# A minibinder for the heme NO-binding protein of Actinomycetes bacterium

Target sequence: MRGLMLNLVEEMVKAEHGIAAWDDVIDTSLASGIYTSLGTYPDDELTMVVASVAELTGVSESTVRLEAGRQGMPTLARRYPEFFLRHTDVVSFLLTLNSVVHAEVQKFDPEADRLLFDYRPLEGGGLDLLYTSERGLCDLAEGLMIGAVAHYGRGEQVTHPECMRRGDPCCVLRVLRVLRLGPP

Starting binder sequence: GPNFTYENLKLLSGGPDFRSYVKYYAPDHPEVVEEFVRAARDYQAGRISEEEFRRRVEEGLDRVR

Modelled complex:
Amino acid sequence: MRGLMLNLVEEMVKAEHGIAAWDDVIDTSLASGIYTSLGTYPDDELTMVVASVAELTGVSESTVRLEAGRQGMPTLARRYPEFFLRHTDVVSFLLTLNSVVHAEVQKFDPEADRLLFDYRPLEGGGLDLLYTSERGLCDLAEGLMIGAVAHYGRGEQVTHPECMRRGDPCCVLRVLRVLRLGPP
Amino acid sequence: GPNFTYENLKLLSGGPDFRSYVKYYAPDHPEVVEEFVRAARDYQAGRISEEEFRRRVEEGLDRVR
């Protein structure tokens, strides 16, 4: 999981600002600079890289995490098209997210015996994802959900009604159908 | 609908999301949910063939429709 998230931040920085900008991030953060999607890395390394990107780009660390997730979803769809093509909507996809992540993370991290999300169905076909694993990664998860909604193109709304960083007992990430208001 | 199919249930049968997936699509049928979960466990353990797994899953799908 953490190695995948670091790789998504790397891909975002390279795509938006070029390889030289990524070199600057690495120099500033004193991080390893080499990430694989299957590796596990210390939490402080992700924090330092995110802080360096935020400083370089002039946006908040929360925005860096959120954008890495949002932009990361097209990257994942290109790398793993079969995990996306089997679903016709974002809720079906999100219900399988633990399976994709668990299989990859558990190969390389013996501490990854825990599910990333619990699921709670909502009336009207929506879904809550409950996240308790790491507080700093809820922004990235929100970004991934926004990117997934965009991938399936049905206009669901993503919200973050409960967050551990705001003092809640867990993060709740919510996807809802929105009433369509517009010409027929 | 189009996501609650044998093909998707087979793909999920060995993973951590199977129970949540079937609960989402069959919320009013807790007994059928448990039948799906048992079938997936039996299939993954090699106790039943793919043909028998398919039969049990298709039977459960018919009951929730």
């Amino acid at each position: 999981m953490r190695g995948l998230m670091l790789n998504l931040v790397e891909e975002m920085v390279k795509a938006e600002h070029g390889i030289a900008a990524w070199d600057d991030v690495i120099d500033t953060s004193l991080a390893s600079g080499i990430y694989t999607s299957l590796g596990t890395y210390p939490d402080d390394e992700l924090t330092m890289v995110v802080a360096s990107v935020a400083e370089l780009t002039g946006v908040s660390e929360s925005t860096v995490r959120l954008e890495a997730g949002r932009q990361g979803m097209p990257t994942l769809a290109r790398r793993y098209p079969e995990f996306f093509l089997r679903h016709t909507d974002v809720v079906s996809f999100l219900l399988t997210l633990n399976s994709v992540v668990h299989a990859e993370v558990q190969k390389f991290d013996p501490e990854a015996d825990r599910l990333l999300f619990d699921y709670r169905p909502l009336e009207g076909g929506g879904l809550d994802l409950l996240y308790t694993s790491e507080r700093g990664l809820c922004d990235l998860a929100e970004g991934l959900m926004i990117g997934a909604v965009a991938h399936y193109g049905r206009g669901e709304q993503v919200t973050h009604p409960e967050c551990m960083r705001r003092g809640d007992p867990c993060c709740v990430l919510r996807v809802l159908r929105v009433l369509r208001l517009g010409p027929p | 609908g189009p996501n609650f199919t044998y093909e998707n249930l087979k793909l999920l049968s060995g993973g951590p999301d199977f129970r949540s997936y079937v609960k989402y699509y069959a919320p009013d049928h807790p007994e059928v949910v448990e039948e799906f979960v048992r079938a997936a466990r039996d299939y993954q353990a090699g106790r039943i063939s793919e043909e028998e797994f398919r039969r049990r899953v298709e039977e459960g799908l018919d009951r929730v429709r």

All structures and binding effects described here were predicted by computation, and none was measured.

## Binder helix 2 and the N-terminal loop

The first variant carried Y24L in binder helix 2, where the tyrosine lay against target V91, L95, P121 and L127 and hydrogen-bonded to the backbone of G125. It underperformed the starting design in silico. No reliable binding pose emerged. Leucine is hydrophobic but shorter and has no hydroxyl, so it probably could not both cover this patch and reach the backbone.

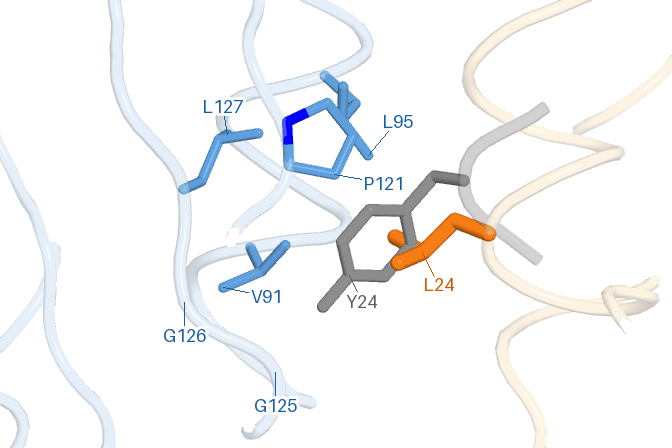
Y24L near target V91, L95, P121 and G125, with the old side chain in gray, the new one in orange and target residues in blue. Throughout, dashed lines are the polar contacts of just the one model drawn; the discussion ignores those that don't recur across predictions.

Y21T, one turn earlier, replaced a tyrosine that hydrogen-bonded to target S92 and rested on L95 and T96. This replacement was predicted to impair binding, and the binder could not be placed with confidence. Threonine keeps a hydroxyl but holds it close to the backbone, likely too far from S92, and offers no ring for packing.

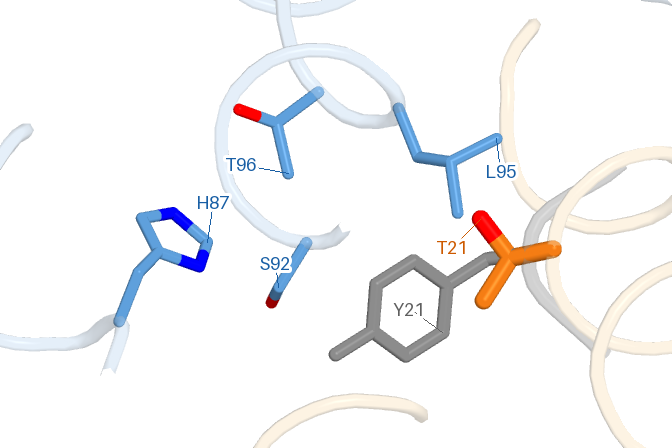
Y21T with target S92, L95 and T96.

The next variant combined N3H and Y24F. Binder N3, in the N-terminal loop, hydrogen-bonded to target T88 and D89 and touched S92, while Y24 bridged the hydrophobic patch and G125. The pair was expected to reduce affinity, and the pose was uncertain. Phenylalanine lacks the hydroxyl that could bond to G125, but the histidine may equally have been responsible.

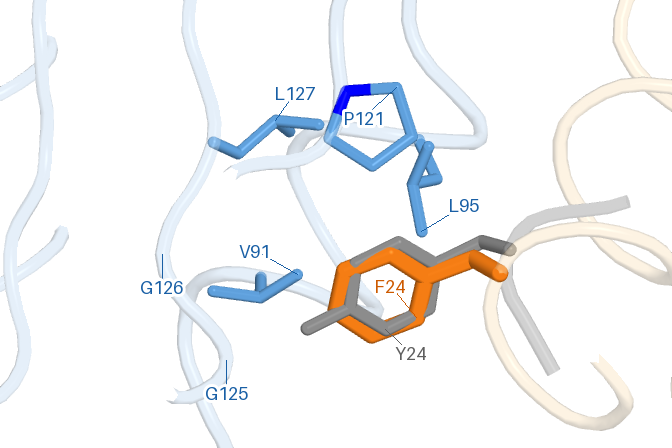
Y24F beside target V91, L95, P121 and G125.

D17E lengthened a helix 2 aspartate that hydrogen-bonded to target N98 and S99, including their backbones, and contacted L95 and T96. The variant underperformed in silico and gave no dependable pose. Since the charge was unchanged, the extra methylene may have pushed the carboxylate past its partners.

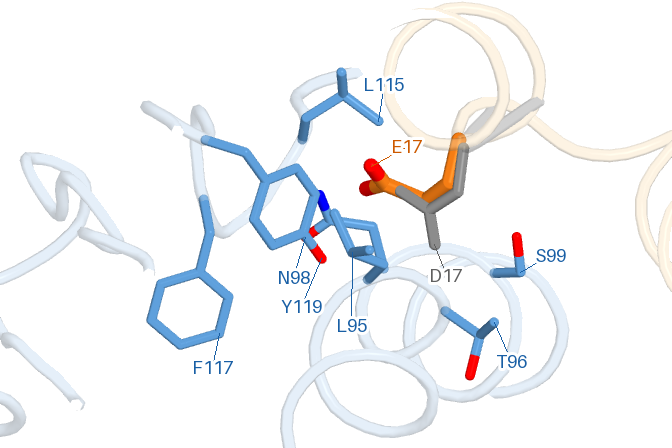
D17E laid onto the earlier design's pose, near target L95, T96, N98 and S99.

S20I and F36L came together. Binder S20, in helix 2, touched target Y119, whereas F36, in helix 3, had no lasting contact with the target. This variant outperformed the starting design in silico and became the best design so far, so both replacements were carried forward.

I20 reached target P121 as well as Y119, and L36 stayed off the interface. Binder E7 and N8 gained hydrogen bonds to target R86, while binder L11, P16 and D17 lost their packing against target R86, N98 and L95, respectively. A branched hydrophobic side chain plausibly suits the tyrosine and proline rings better than serine does, although this variant alone could not separate the two replacements.

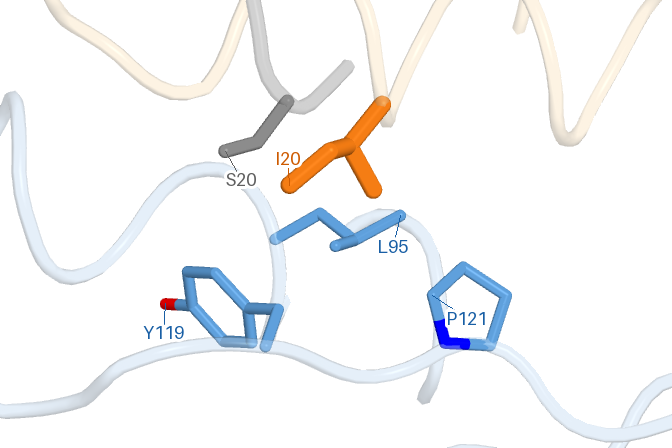
S20I next to target L95, Y119 and P121.

## The target surface from R86 to V100

N3H was then paired with L11Y. Binder N3 still bonded to target T88 and D89, and L11, in helix 1, sat against T96, S99 and V100. The combination was predicted to impair binding severely relative to the best design so far.

H3 kept the bonds to T88 and D89 and added contact with target H87. Y11 touched target R86 and V100 but no longer T96 or S99, and the backbone hydrogen bonds linking binder E7 and N8 to R86 disappeared. The larger ring may have displaced helix 1, though an effect of H3 could not be excluded.

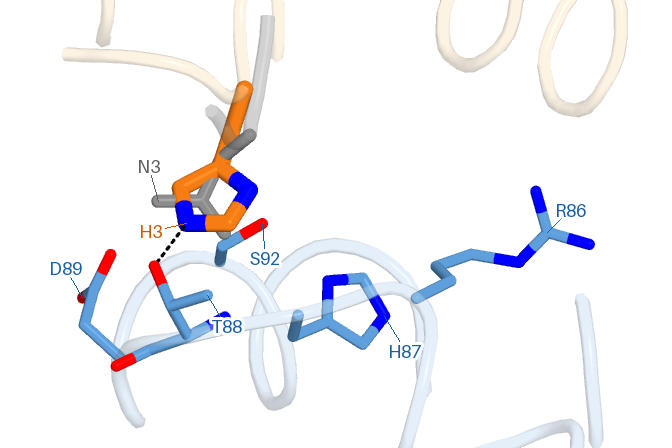
N3H with target H87, T88, D89 and S92.

Another variant joined L12F with Y21N. Binder L12, in helix 1, contacted target T96, and Y21 lay on S92 and L95 while hydrogen-bonding to S92. A large reduction in affinity was expected, and no convincing pose was found. Asparagine, like threonine, probably lacked the reach and surface of tyrosine. Crowding by F12 could also have contributed.

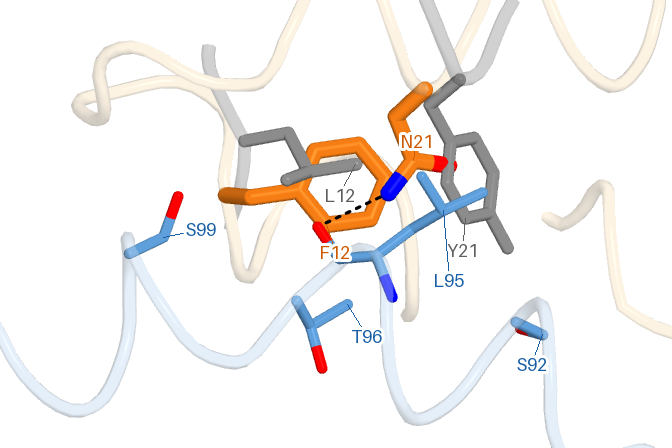
Y21N and L12F near target S92, L95, T96 and S99.

## The binding face of helix 2

Y24D put a carboxylate in place of the tyrosine, which in the best design so far contacted target V91, L95 and G125 and hydrogen-bonded to R177 and the G125 backbone. The variant underperformed by a wide margin in silico, with no settled pose. Aspartate can pair with arginine, but here it was probably too short to do so and would have left a charge against a hydrophobic patch.

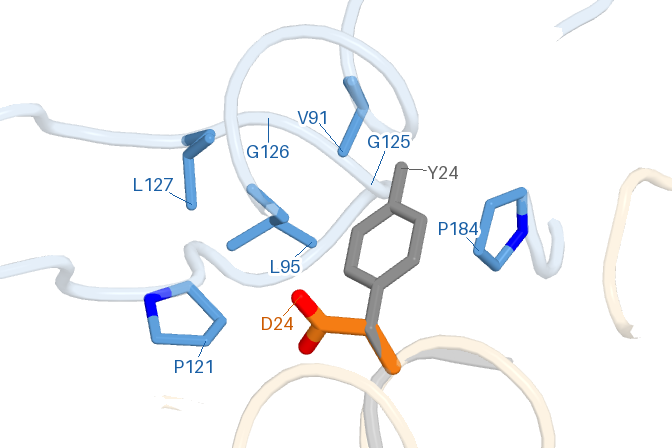
Y24D laid onto the earlier design's pose, beside target V91, L95, P121 and G125.

I20S restored the original serine where isoleucine had touched target Y119 and P121, leaving binder L36 in place. The reversal was predicted to impair binding. S20 retained only Y119. Binder P16 and D17 recovered some earlier contacts, but E7 and N8 lost bonds to target R86 and L11 left T96. This single replacement showed that isoleucine itself contributed, perhaps by covering P121 and seating helix 1 more favorably.

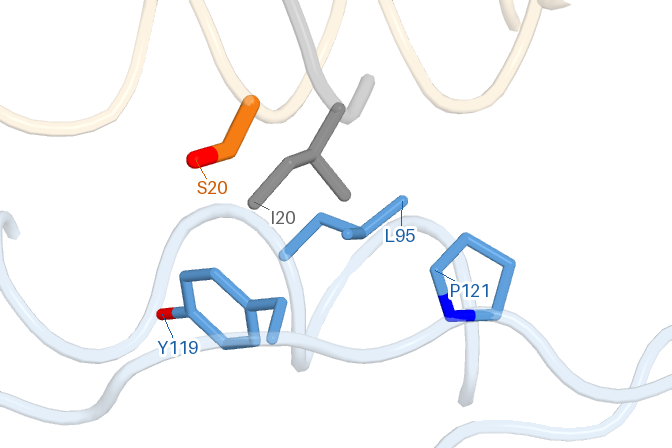
I20S with target L95, Y119 and P121.

Y21H exchanged the tyrosine on target S92 and L95 for a smaller, more polar ring. It was expected to reduce affinity sharply, and its pose could not be trusted. Aromatic character and hydrogen-bonding ability were apparently not enough. As with threonine and asparagine, the likely shortfall was the length and hydrophobic surface needed to engage both target residues.

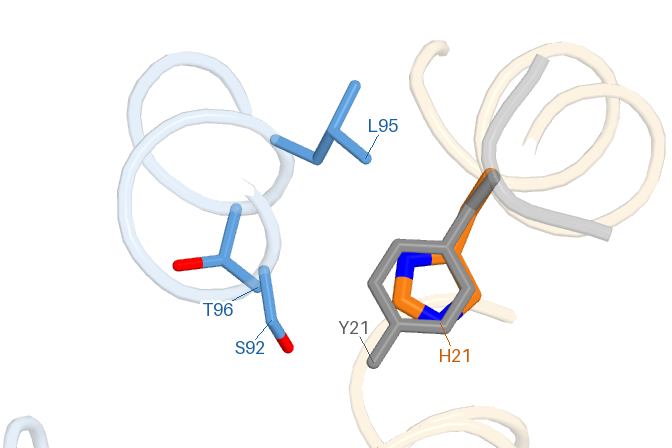
Y21H near target S92, L95 and T96.

## The interface rim and the binder's body

G60L changed a helix 4 glycine that had no persistent target contact. The variant outperformed the best design so far in silico and took its place. L60 made no steady contact either, so the interface did not explain the result. Leucine favors helices much more than glycine does and may have steadied the fold.

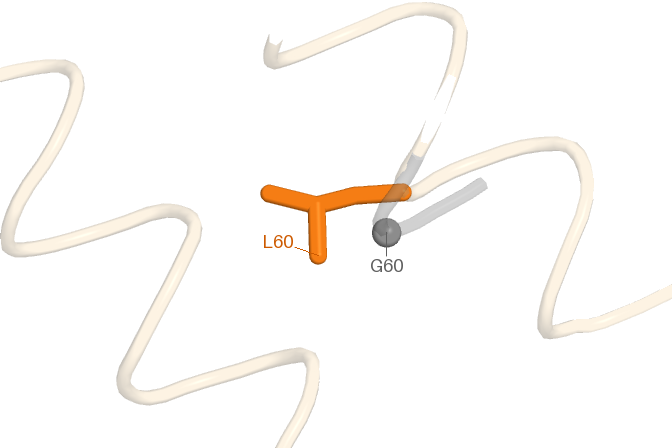
G60L, with no target residue close enough to be drawn.

K23D, Y25F and R41E were introduced together. Binder K23 in helix 2 and R41 in helix 3 did not regularly touch the target, while Y25 in helix 2 hydrogen-bonded to target D89 and the S92 backbone and rested on S92. The set was predicted to improve binding, and all three were kept.

F25 stayed on S92 without the hydrogen bonds, and D23 and E41 remained out of contact. Binder N3 traded a bond to the side chain of target D89 for one to its backbone and lost its packing on T88. The hydroxyl at position 25 seemed dispensable in this combination, but the gain could not be assigned to its removal or to either charge reversal.

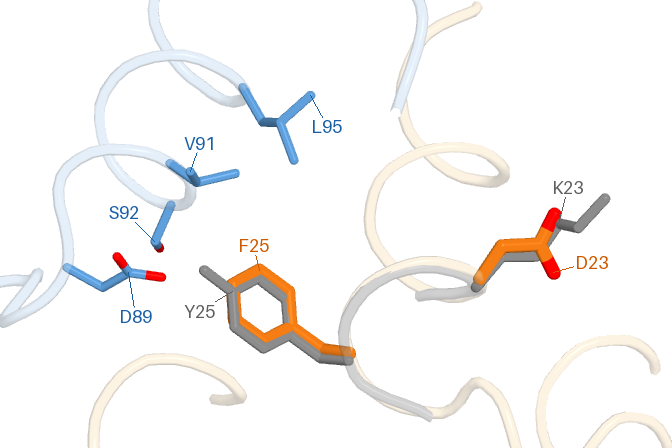
Y25F and K23D with target D89, V91, S92 and L95.

F4L altered an N-terminal loop residue with no stable target contact. This replacement was expected to enhance affinity and was carried forward. L4 also stayed clear of the target, and the contacts offered no explanation.

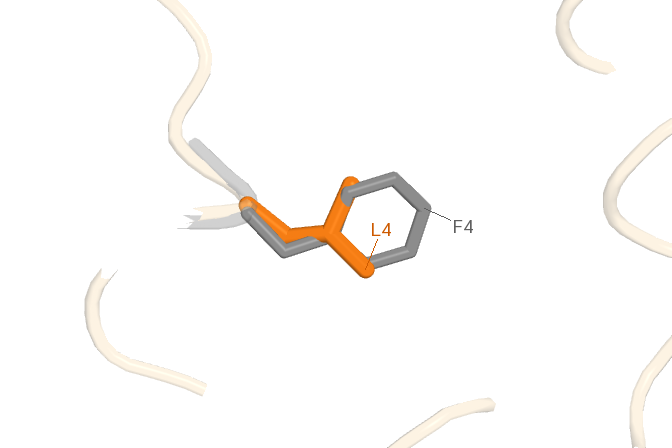
F4L, with no target residue near enough to appear.

## Binder helix 1

N8A and L11I changed the asparagine bonded to the side chain and backbone of target R86, and the leucine against T96, S99 and V100. In silico, the variant greatly underperformed the best design so far. A8 lost contact, I11 touched only R86, and binder E7 lost its bond to R86. Alanine has no side-chain amide, and isoleucine branches closer to the backbone than leucine, so either could have loosened helix 1.

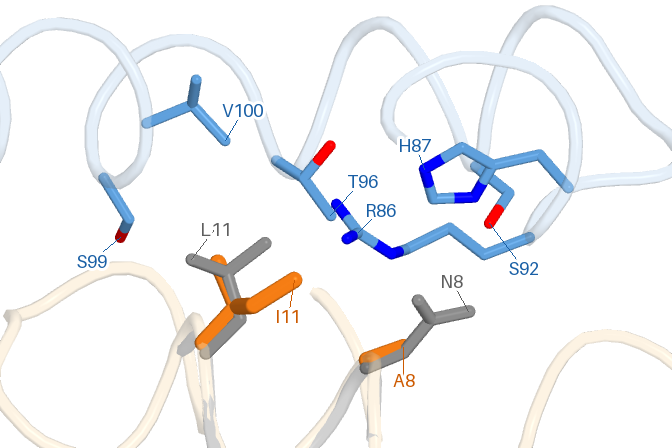
L11I and N8A near target R86, T96, S99 and V100.

N8Q, L11F and Y24G together replaced the binder's amide at target R86, its leucine on T96, S99 and V100, and its tyrosine over V91 and L95. Binding was predicted to be heavily impaired, and no credible pose remained. Removing the Y24 side chain fitted the earlier losses at that position, but the bulkier helix 1 residues may have added to the effect.

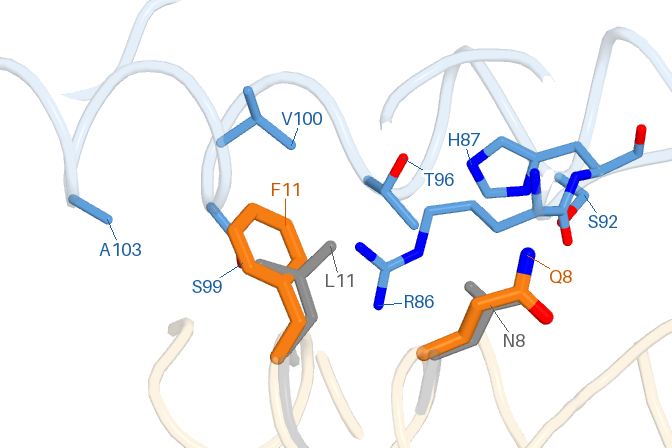
L11F and N8Q laid onto the earlier design's pose, with target R86, T96, S99 and V100.

## The final design and what the target favors

The best design overall carried F4L, S20I, K23D, Y25F, F36L, R41E and G60L. It far outperformed the starting design in silico, and its interface was predicted with confidence.

Final sequence: GPNLTYENLKLLSGGPDFRIYVDYFAPDHPEVVEELVRAAEDYQAGRISEEEFRRRVEELLDRVR

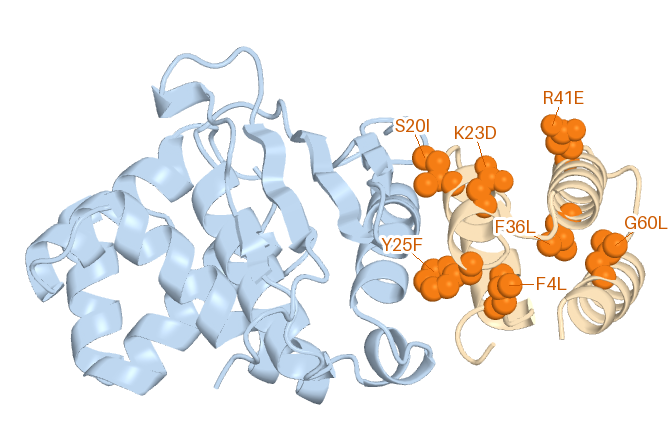
The final complex, with the target in pale blue, the binder in pale orange and the side chains that differ from the start as orange spheres.

The predictions favor a helix 2 that combines hydrophobic coverage with well-placed polar groups. Binder position 21 suits tyrosine, spanning target S92 and L95. Position 24 also suits tyrosine, covering target V91 and L95 while bonding to G125 and R177. Position 20 prefers isoleucine to serine against target Y119 and P121, and position 17 prefers aspartate to glutamate beside target N98. Phenylalanine at position 25 is accommodated against target D89 and S92.

Outside that helix, the favored design keeps N3 at target T88 and S92, N8 at R86, L11 on T96, S99 and V100, and L12 on T96. These preferences are less certain, because those positions were only changed in combinations. Away from the interface, the predictions favor leucine at binder positions 4 and 60. They argue against smaller side chains at 21 and 24, a longer acid at 17, and replacements that cost helix 1 its hydrogen bonds to target R86.